User: Which surface of the crossover junction endodeoxyribonuclease RusA does this nanobody cover?

Target: MIHLTLPYPPTVNHYWGTAGKRRYIKPDGIKFRNAVVAIVLQNKADKKLSERVMVDIKAYMPDRRKRDLDNINKAIFDALIHSGVILDDEQIDVLHSERKEVIKGGRIELSISKLGA

Starting nanobody: QVQLQQSGGGLVQAGGSLRLSCAASGRTSDLKVIGWFRQAPGKEREFVGGIRWRRGFTTYADSVRGRFTISRDDAKATVYLQMNSLKPEDTAVYYCATSPRGYIRLRYEDYDIWGQGTQVTVSS

Folding the sequences together gives this model.
């Protein structure tokens, strides 16, 4: 089981942009990606898991606004792939997401476990 | 839109077997996940098992692992729940459900479209 504490990700619209047919990562997305890489390296969590996995997300919300909890998944999974925790989000078969209390700035408590081991 | 029609169920003695069916219709090309849940009287719906349609990956609640098997018929857009070694504790209304989100979810609140429910009664 891999356990990571991540910053709260930017929204999809603040993570990716488009220029014509090309997609690119906006500054807030790059900042998030780099923070996740540092956390992954510090925790030696760059395991490049190739197995099927369950991802558990406990999201401590940045404010009391109503938010779809799944809006953060794409950013989190992108950062997990980029940092070398998993190889492809296709590996994720089971996802559990839970809304937690509000804290300033928000926080993600993430667990990744192998399925069928 | 996807619609789910359930069939199967009934009364069976402990140790027996039943097979439940969950047939999807409508926009079945959007079908990504089918979850099975059950609800005993006075309790919330609890996860039984689920299947990711594309790869056929299945997972099960610990209480049914090894006794229940989920399979699919892709051509009929139908999922089956084969229930073996049934116990009185398995008595419940069984539901299939789907989610557009593409991952198997363990919470019933994460599923949008539900079948009508099928009673399974296991006598001692």
């Amino acid at each position: 089981m891999i356990h990571l504490t991540l910053p709260y990700p930017p929204t999809v619209n603040h993570y990716w942009g488009t220029a014509g047919k090309r997609r690119y990562i906006k500054p807030d997305g790059i900042k998030f990606r780099n923070a996740v890489v540092a956390i992954v390296l510090q925790n030696k969590a760059d395991k490049k898991l190739s197995e099927r996995v369950m991802v558990d997300i406990k999201a401590y919300m940045p404010d009391r606004r109503k938010r779809d909890l799944d809006n953060i998944n794409k950013a989190i999974f992108d950062a997990l792939i980029h940092s070398g925790v998993i190889l492809d989000d296709e590996q994720i078969d089971v996802l559990h997401s839970e809304r937690k209390e509000v804290i300033k700035g928000g926080r993600i408590e993430l667990s990744i476990s192998k399925l069928g081991a | 839109q996807v619609q789910l029609q359930q069939s199967g169920g009934g009364l069976v003695q402990a140790g027996g077997s039943l097979r439940l069916s969950c047939a999807a219709s409508g926009r079945t090309s959007d079908l990504k996940v089918i979850g099975w849940f059950r609800q005993a009287p006075g309790k919330e719906r609890e996860f039984v098992g689920g299947i990711r349609w594309r790869r056929g990956f299945t997972t099960y609640a610990d209480s049914v692992r090894g006794r229940f098997t989920i399979s699919r018929d892709d051509a009929k857009a139908t999922v089956y729940l084969q229930m073996n070694s049934l116990k009185p504790e398995d008595t419940a209304v069984y539901y299939c459900a789907t989610s557009p989100r593409g991952y198997i979810r363990l919470r019933y609140e994460d599923y949008d479209i539900w079948g009508q429910g099928t009673q399974v009664t296991v006598s001692s």

Advisor: Its CDR3 runs along target residues Asp93 to His96, pairing backbones with a strand and reaching the helical Asp70 and Phe77. CDR2 covers neighbouring target loops around Glu90, Asp93 and Leu115. Numbering is sequential along each chain, not an antibody scheme. All structures and outcomes here are computed, with no binding measured.

User: Each round builds on the best design so far, the reference. What is expected of Arg54→Lys?

Advisor: Binding is likely comparable to the reference. Neither side chain at this CDR2 position keeps a steady hold on the target, which probably explains the indifference. Arg54 stays.

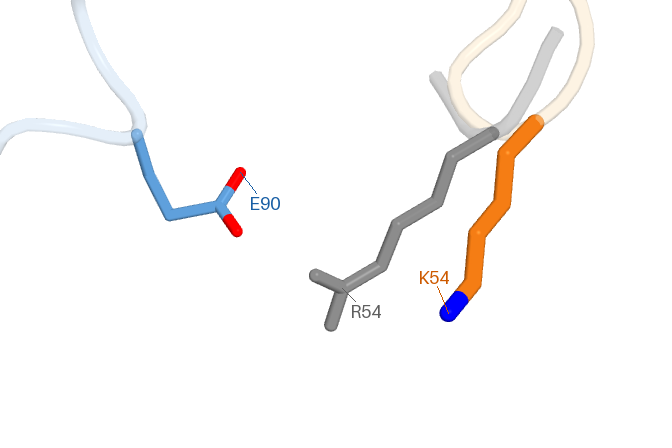
Arg54→Lys near target Glu90, with the old side chain gray, the new one orange and target residues blue. These views use one predicted model apiece and draw its polar contacts as dashes; the discussion ignores those that don't recur across predictions.

User: Is the binder improved by Phe57→Trp/Arg105→Met?

Advisor: It appears not; predicted binding worsens. In CDR2, Trp57 keeps target Arg52 and Asp93 but loses Leu115. In CDR3, Met105 gives up the salt bridge to target Asp70 and only grazes Leu95. Thinner packing may outweigh new contacts from binder Thr58 and Thr59, though neither swap can be blamed alone.

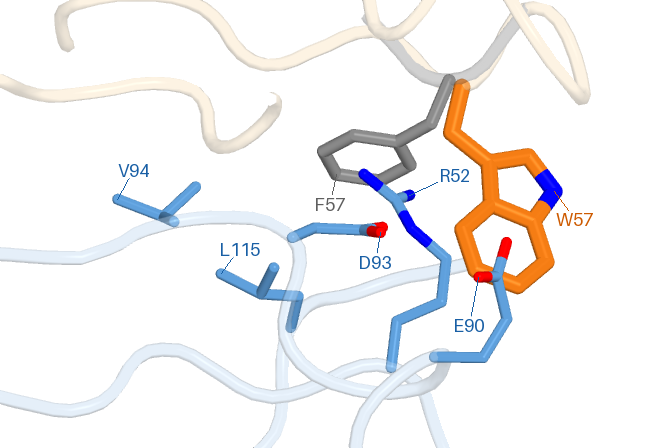
Phe57→Trp among target Arg52, Asp93, Val94 and Leu115.

User: Would Ile104→Trp make the complex more or less stable?

Advisor: Far less stable, by prediction. Ile104 in CDR3 hydrogen-bonds backbone to backbone with target Asp93 and Leu95 and rests against Val94. The variant cannot be placed reliably; perhaps the bulky indole prevents that pairing.

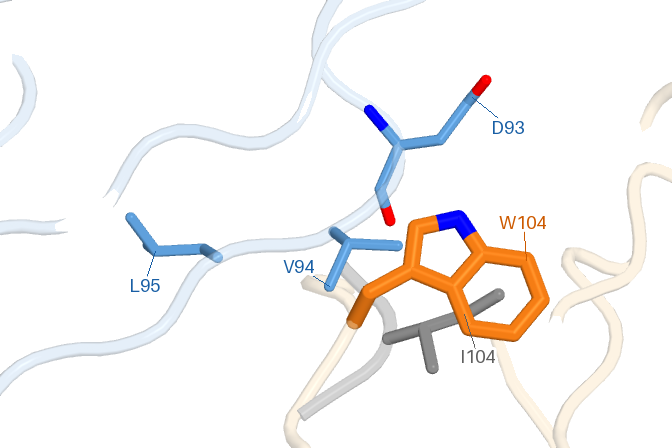
Ile104→Trp laid onto the earlier pose, beside target Asp93, Val94 and Leu95.

User: Is Ile104→Leu/Leu106→His a gain or a loss?

Advisor: A large predicted loss. Both original CDR3 residues touch target Val94, and Leu106 also reaches target Met54. With the variant's position uncertain, contacts cannot show which swap does the harm.

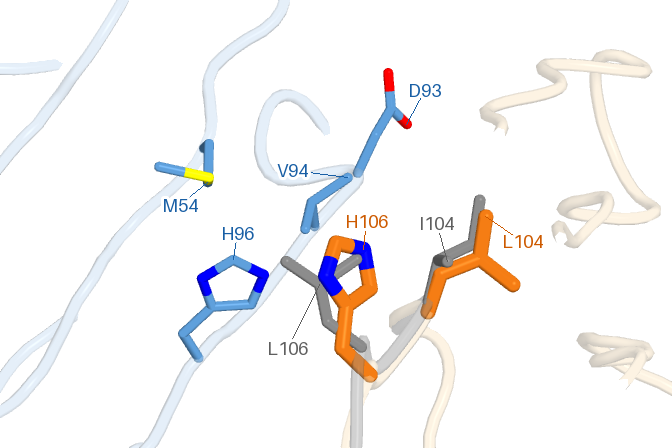
Ile104→Leu/Leu106→His with target Met54, Asp93, Val94 and His96.

User: Sort Tyr103→Arg/Arg105→Asp: stronger binder, weaker binder or no change.

Advisor: Much weaker, as modelled, with no dependable placement. Tyr103 in CDR3 normally covers target Phe77, Ile92 and Leu95, a greasy patch unlikely to welcome a charge. Asp105 would also bring an acid toward target Asp70, the arginine's former partner. Either could contribute.

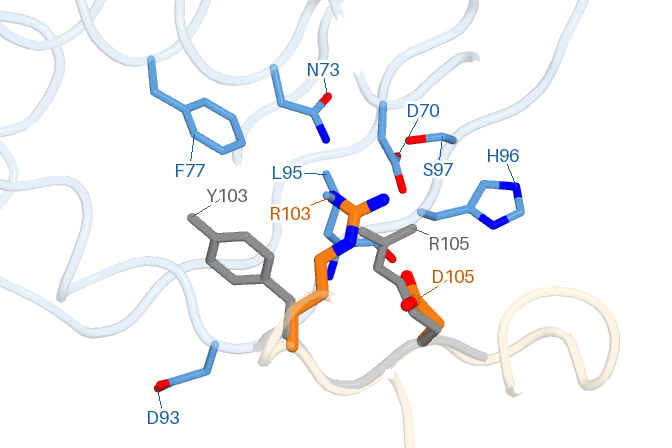
Tyr103→Arg/Arg105→Asp laid onto the earlier pose, near target Asp70, Phe77 and Leu95.

User: How should Lys32→Arg/Arg101→Lys compare with the reference?

Advisor: Expected binding is comparable, so neither is kept. Position 32 in CDR1 makes no lasting contact either way. Lys101 in CDR3 retains the packing and salt bridge with target Asp70, suggesting that either positive side chain serves.

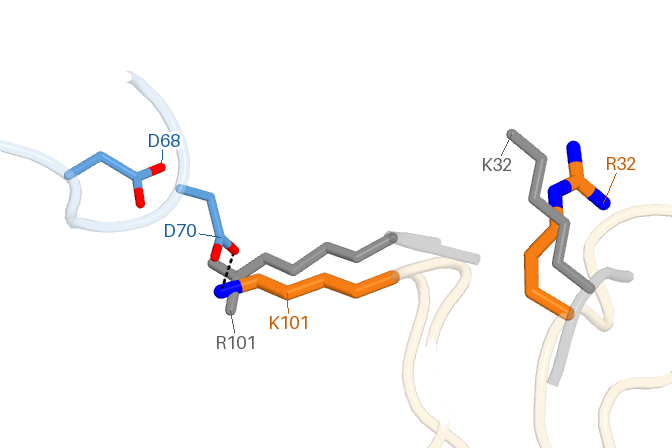
Lys32→Arg/Arg101→Lys with target Asp68 and Asp70.

User: Does Arg52→Tyr improve the binder?

Advisor: Apparently not; computed binding is far worse. The binder's Arg52, in CDR2, forms a salt bridge with target Asp93 and hydrogen bonds to the backbone of Glu90 and Ile92. The variant has no trustworthy pose, possibly because a rigid ring fits poorly against this loop.

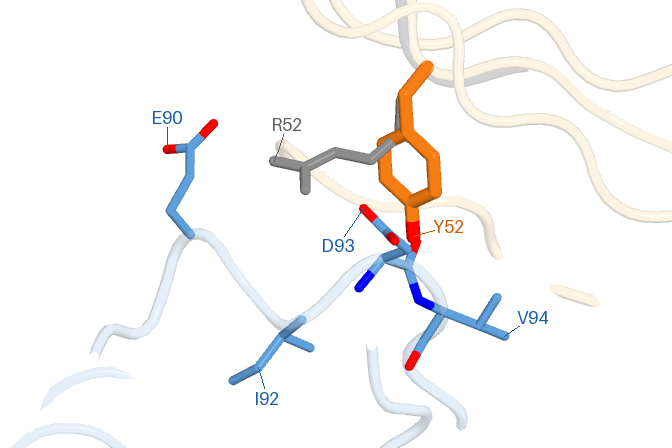
Arg52→Tyr laid onto the earlier pose, near target Glu90, Ile92 and Asp93.

User: With Phe57→Tyr/Arg105→Tyr, is the complex more or less stable?

Advisor: Less stable in the prediction. Tyr57 holds target Asp93 and Leu115 but leaves target Arg52, while Tyr105 keeps target Leu95 without bridging to Asp70. Binder Arg55 also loses its salt bridge to target Glu90. The two swaps' effects cannot be separated.

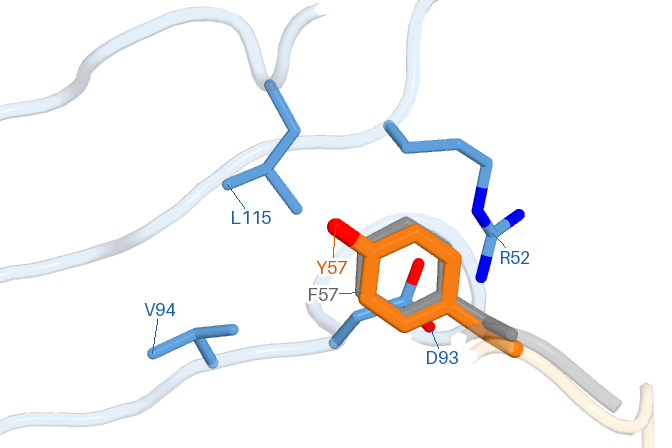
Phe57→Tyr among target Arg52, Asp93, Val94 and Leu115.

User: Would you call Arg52→Ile a gain or a loss?

Advisor: A predicted gain, and it becomes the reference. Ile52 still leans on target Asp93 but sheds arginine's salt bridge and hydrogen bonds. Binder Phe57 and Thr59 now meet target Val94, and binder Tyr103 meets target Asp93. A compact side chain may let its neighbours settle closer, outweighing losses that also include binder Arg55's bridge to target Glu90.

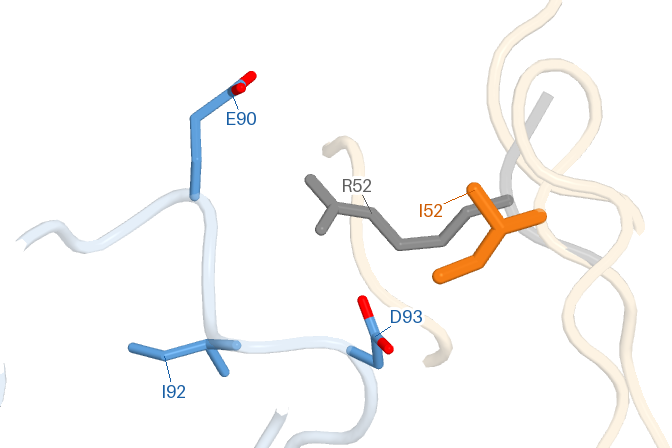
Arg52→Ile beside target Glu90, Ile92 and Asp93.

User: Where does Tyr103→Met fall: stronger, weaker or unchanged?

Advisor: A stronger binder, as computed, so Met103 carries forward. Both residues touch target Phe77, Ile92, Asp93 and Leu95, leaving the gain unexplained by contacts alone. Flexible methionine may mould better to this largely hydrophobic patch.

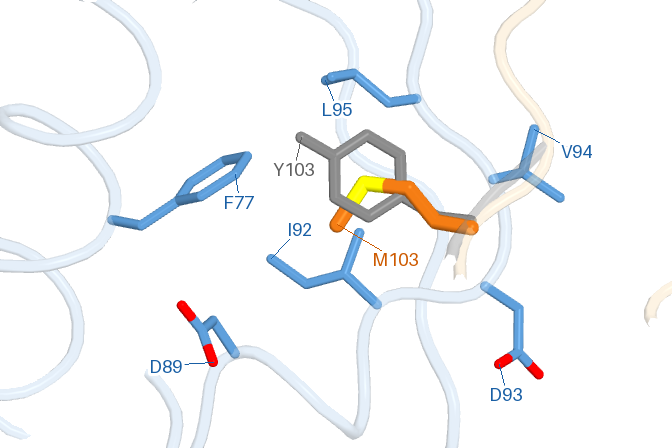
Tyr103→Met against target Phe77, Ile92, Asp93 and Leu95.

User: Give the expected outcome of Arg105→Gln/Leu106→Asn.

Advisor: Binding is expected to improve, and both join the reference. Gln105 stays on target Leu95 but drops the Asp70 salt bridge. Asn106 keeps leucine's backbone bond to target Leu95 and its contact with His96, trading Val94 packing for a hydrogen bond to the Ser97 backbone. That bond may secure the strand, though neither swap is isolated. The gain comes despite binder Arg107 and Asp110 nearing like charges, target Arg99 and Asp70 respectively.

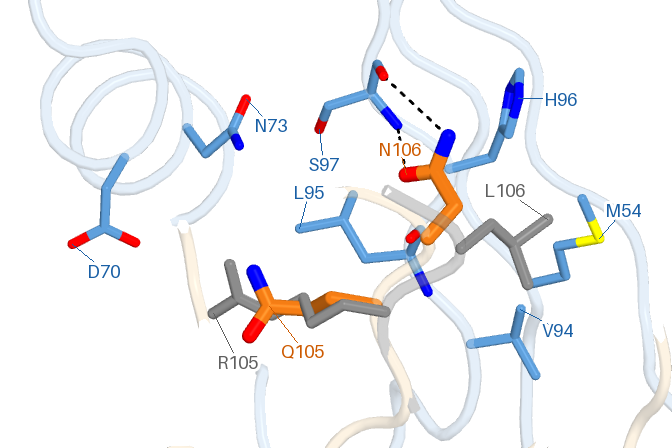
Arg105→Gln/Leu106→Asn with target Asp70, Val94, Leu95, His96 and Ser97.

User: Is Arg107→Asn an improvement?

Advisor: It seems not; modelled binding worsens. Arg107 in CDR3 lies against target Leu69 and Ser97, which the shorter asparagine hardly reaches. That packing seems worth more than relieving repulsion with target Arg99, even though binder Glu109 now forms a salt bridge there.

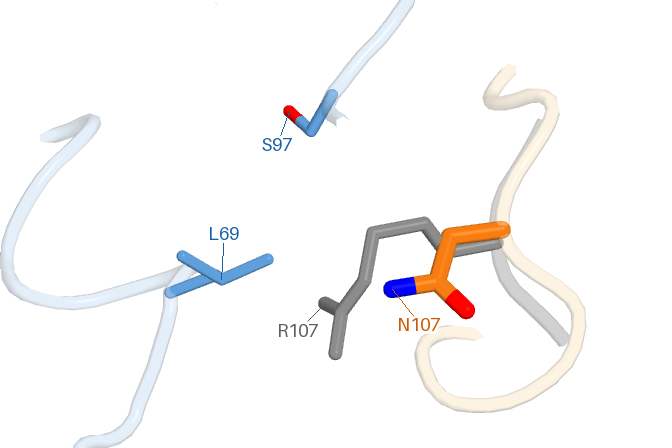
Arg107→Asn beside target Leu69 and Ser97.

User: Would Gln105→Ile leave the complex more or less stable?

Advisor: Much less stable, the prediction says. Gln105 rests on target Leu95, whereas the variant finds no convincing placement. Isoleucine branches next to the backbone and might crowd the paired strands.

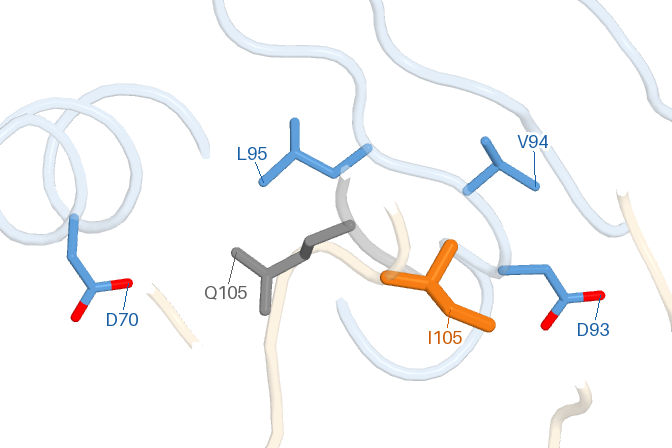
Gln105→Ile laid onto the earlier pose, near target Asp70, Val94 and Leu95.

User: Does binding gain or lose from Ile104→Tyr?

Advisor: It is predicted to lose heavily. Ile104 supplies backbone bonds to target Asp93 and Leu95, and with tyrosine the binding mode is unresolved. As with tryptophan, a large ring may not fit here.

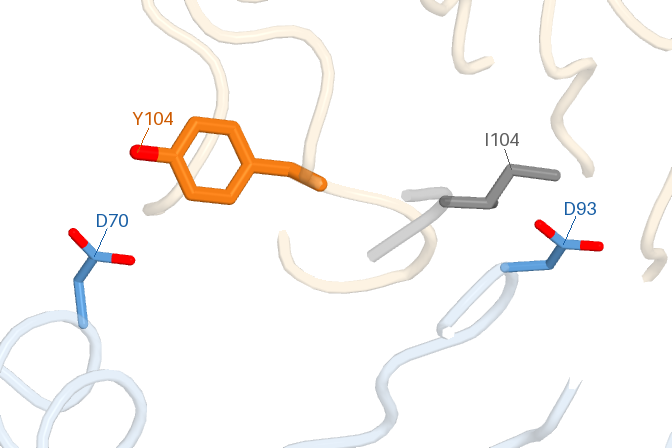
Ile104→Tyr with target Asp70 and Asp93.

User: Classify Phe57→Lys/Asn106→Phe as stronger, weaker or unchanged.

Advisor: Far weaker, by computation. Phe57 covers target Asp93, Val94 and Leu115, but lysine only brushes Asp93 and Leu115. Phe106 keeps the backbone pairing and adds target Val94, yet loses the Ser97 bond. Both losses plausibly matter, and a new salt bridge from binder Arg54 to target Glu90 does not compensate.

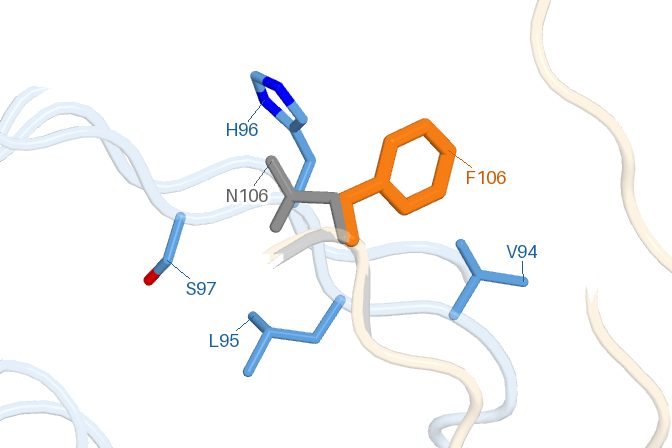
Asn106→Phe along target Val94, Leu95, His96 and Ser97.

User: How is Asn106→Lys expected to fare?

Advisor: Predicted binding is impaired relative to the reference. Lysine preserves the backbone bond to target Leu95 and touches Val94 and His96, but the Ser97 bond disappears. This single swap supports the idea that asparagine's short amide suits the exposed target backbone.

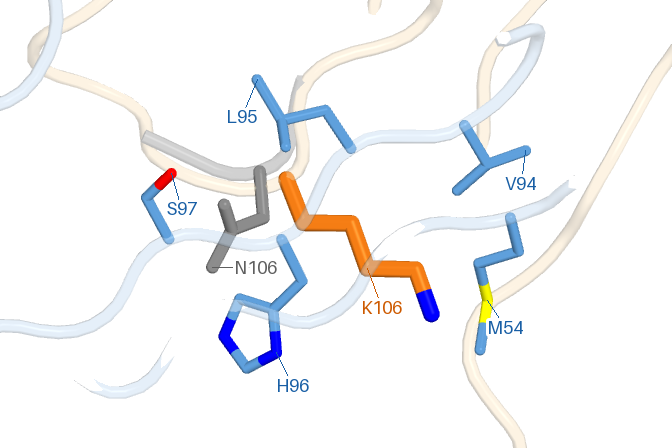
Asn106→Lys with target Met54, Val94, Leu95, His96 and Ser97.

User: Is the binder better with Met103→Ile/Ile104→Phe?

Advisor: It appears not; computed binding falls sharply. The original pair covers the target's Phe77 patch and bonds to its Asp93 and Leu95 backbone, while the variant cannot be positioned with confidence. Another ring at 104 is a reasonable suspect, but Ile103 may contribute.

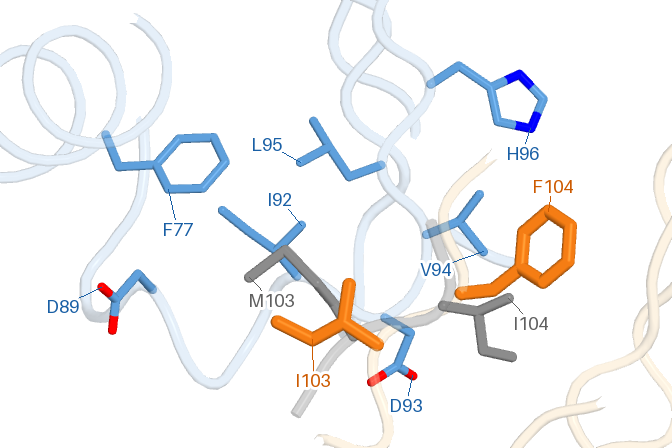
Met103→Ile/Ile104→Phe among target Phe77, Ile92, Asp93, Val94 and Leu95.

User: Which design is best overall?

Advisor: The one carrying Arg52→Ile/Tyr103→Met/Arg105→Gln/Leu106→Asn. It is predicted to bind far better than the start, with a confidently modelled interface.

Final nanobody: QVQLQQSGGGLVQAGGSLRLSCAASGRTSDLKVIGWFRQAPGKEREFVGGIIWRRGFTTYADSVRGRFTISRDDAKATVYLQMNSLKPEDTAVYYCATSPRGMIQNRYEDYDIWGQGTQVTVSS

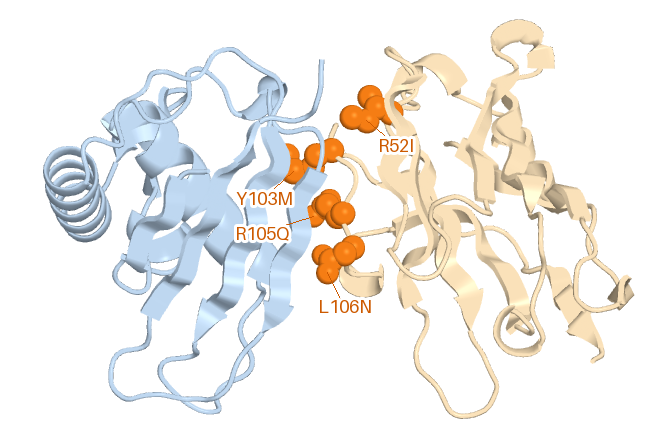
The whole final complex, target pale blue and binder pale orange, with side chains that differ from the start as orange spheres.

User: What does this target want from a binder?

Advisor: The predictions favor a CDR3 paired with the target's Asp93 and Leu95 backbone through binder positions 104 and 106. Isoleucine is preferred at 104, since every variant replacing it fares far worse, and asparagine at 106 adds a bond to target Ser97. Around them, flexible, hydrophobic Met103 suits the target's Phe77 patch, Gln105 lies on target Leu95, long Arg107 reaches target Leu69, and a positive residue at 101 meets target Asp70.

In CDR2, they favor compact Ile52 against target Asp93, with Phe57 over target Val94 and Leu115. Fit appears to count for more than charge pairing, since two improvements give up salt bridges.

They argue against large rings at binder positions 52 and 104, isoleucine at 105, lysine at 106 and shortening 107 to asparagine. Charges at 57 and 103 and an acid at 105 also look unfavorable, though that evidence comes only from paired swaps.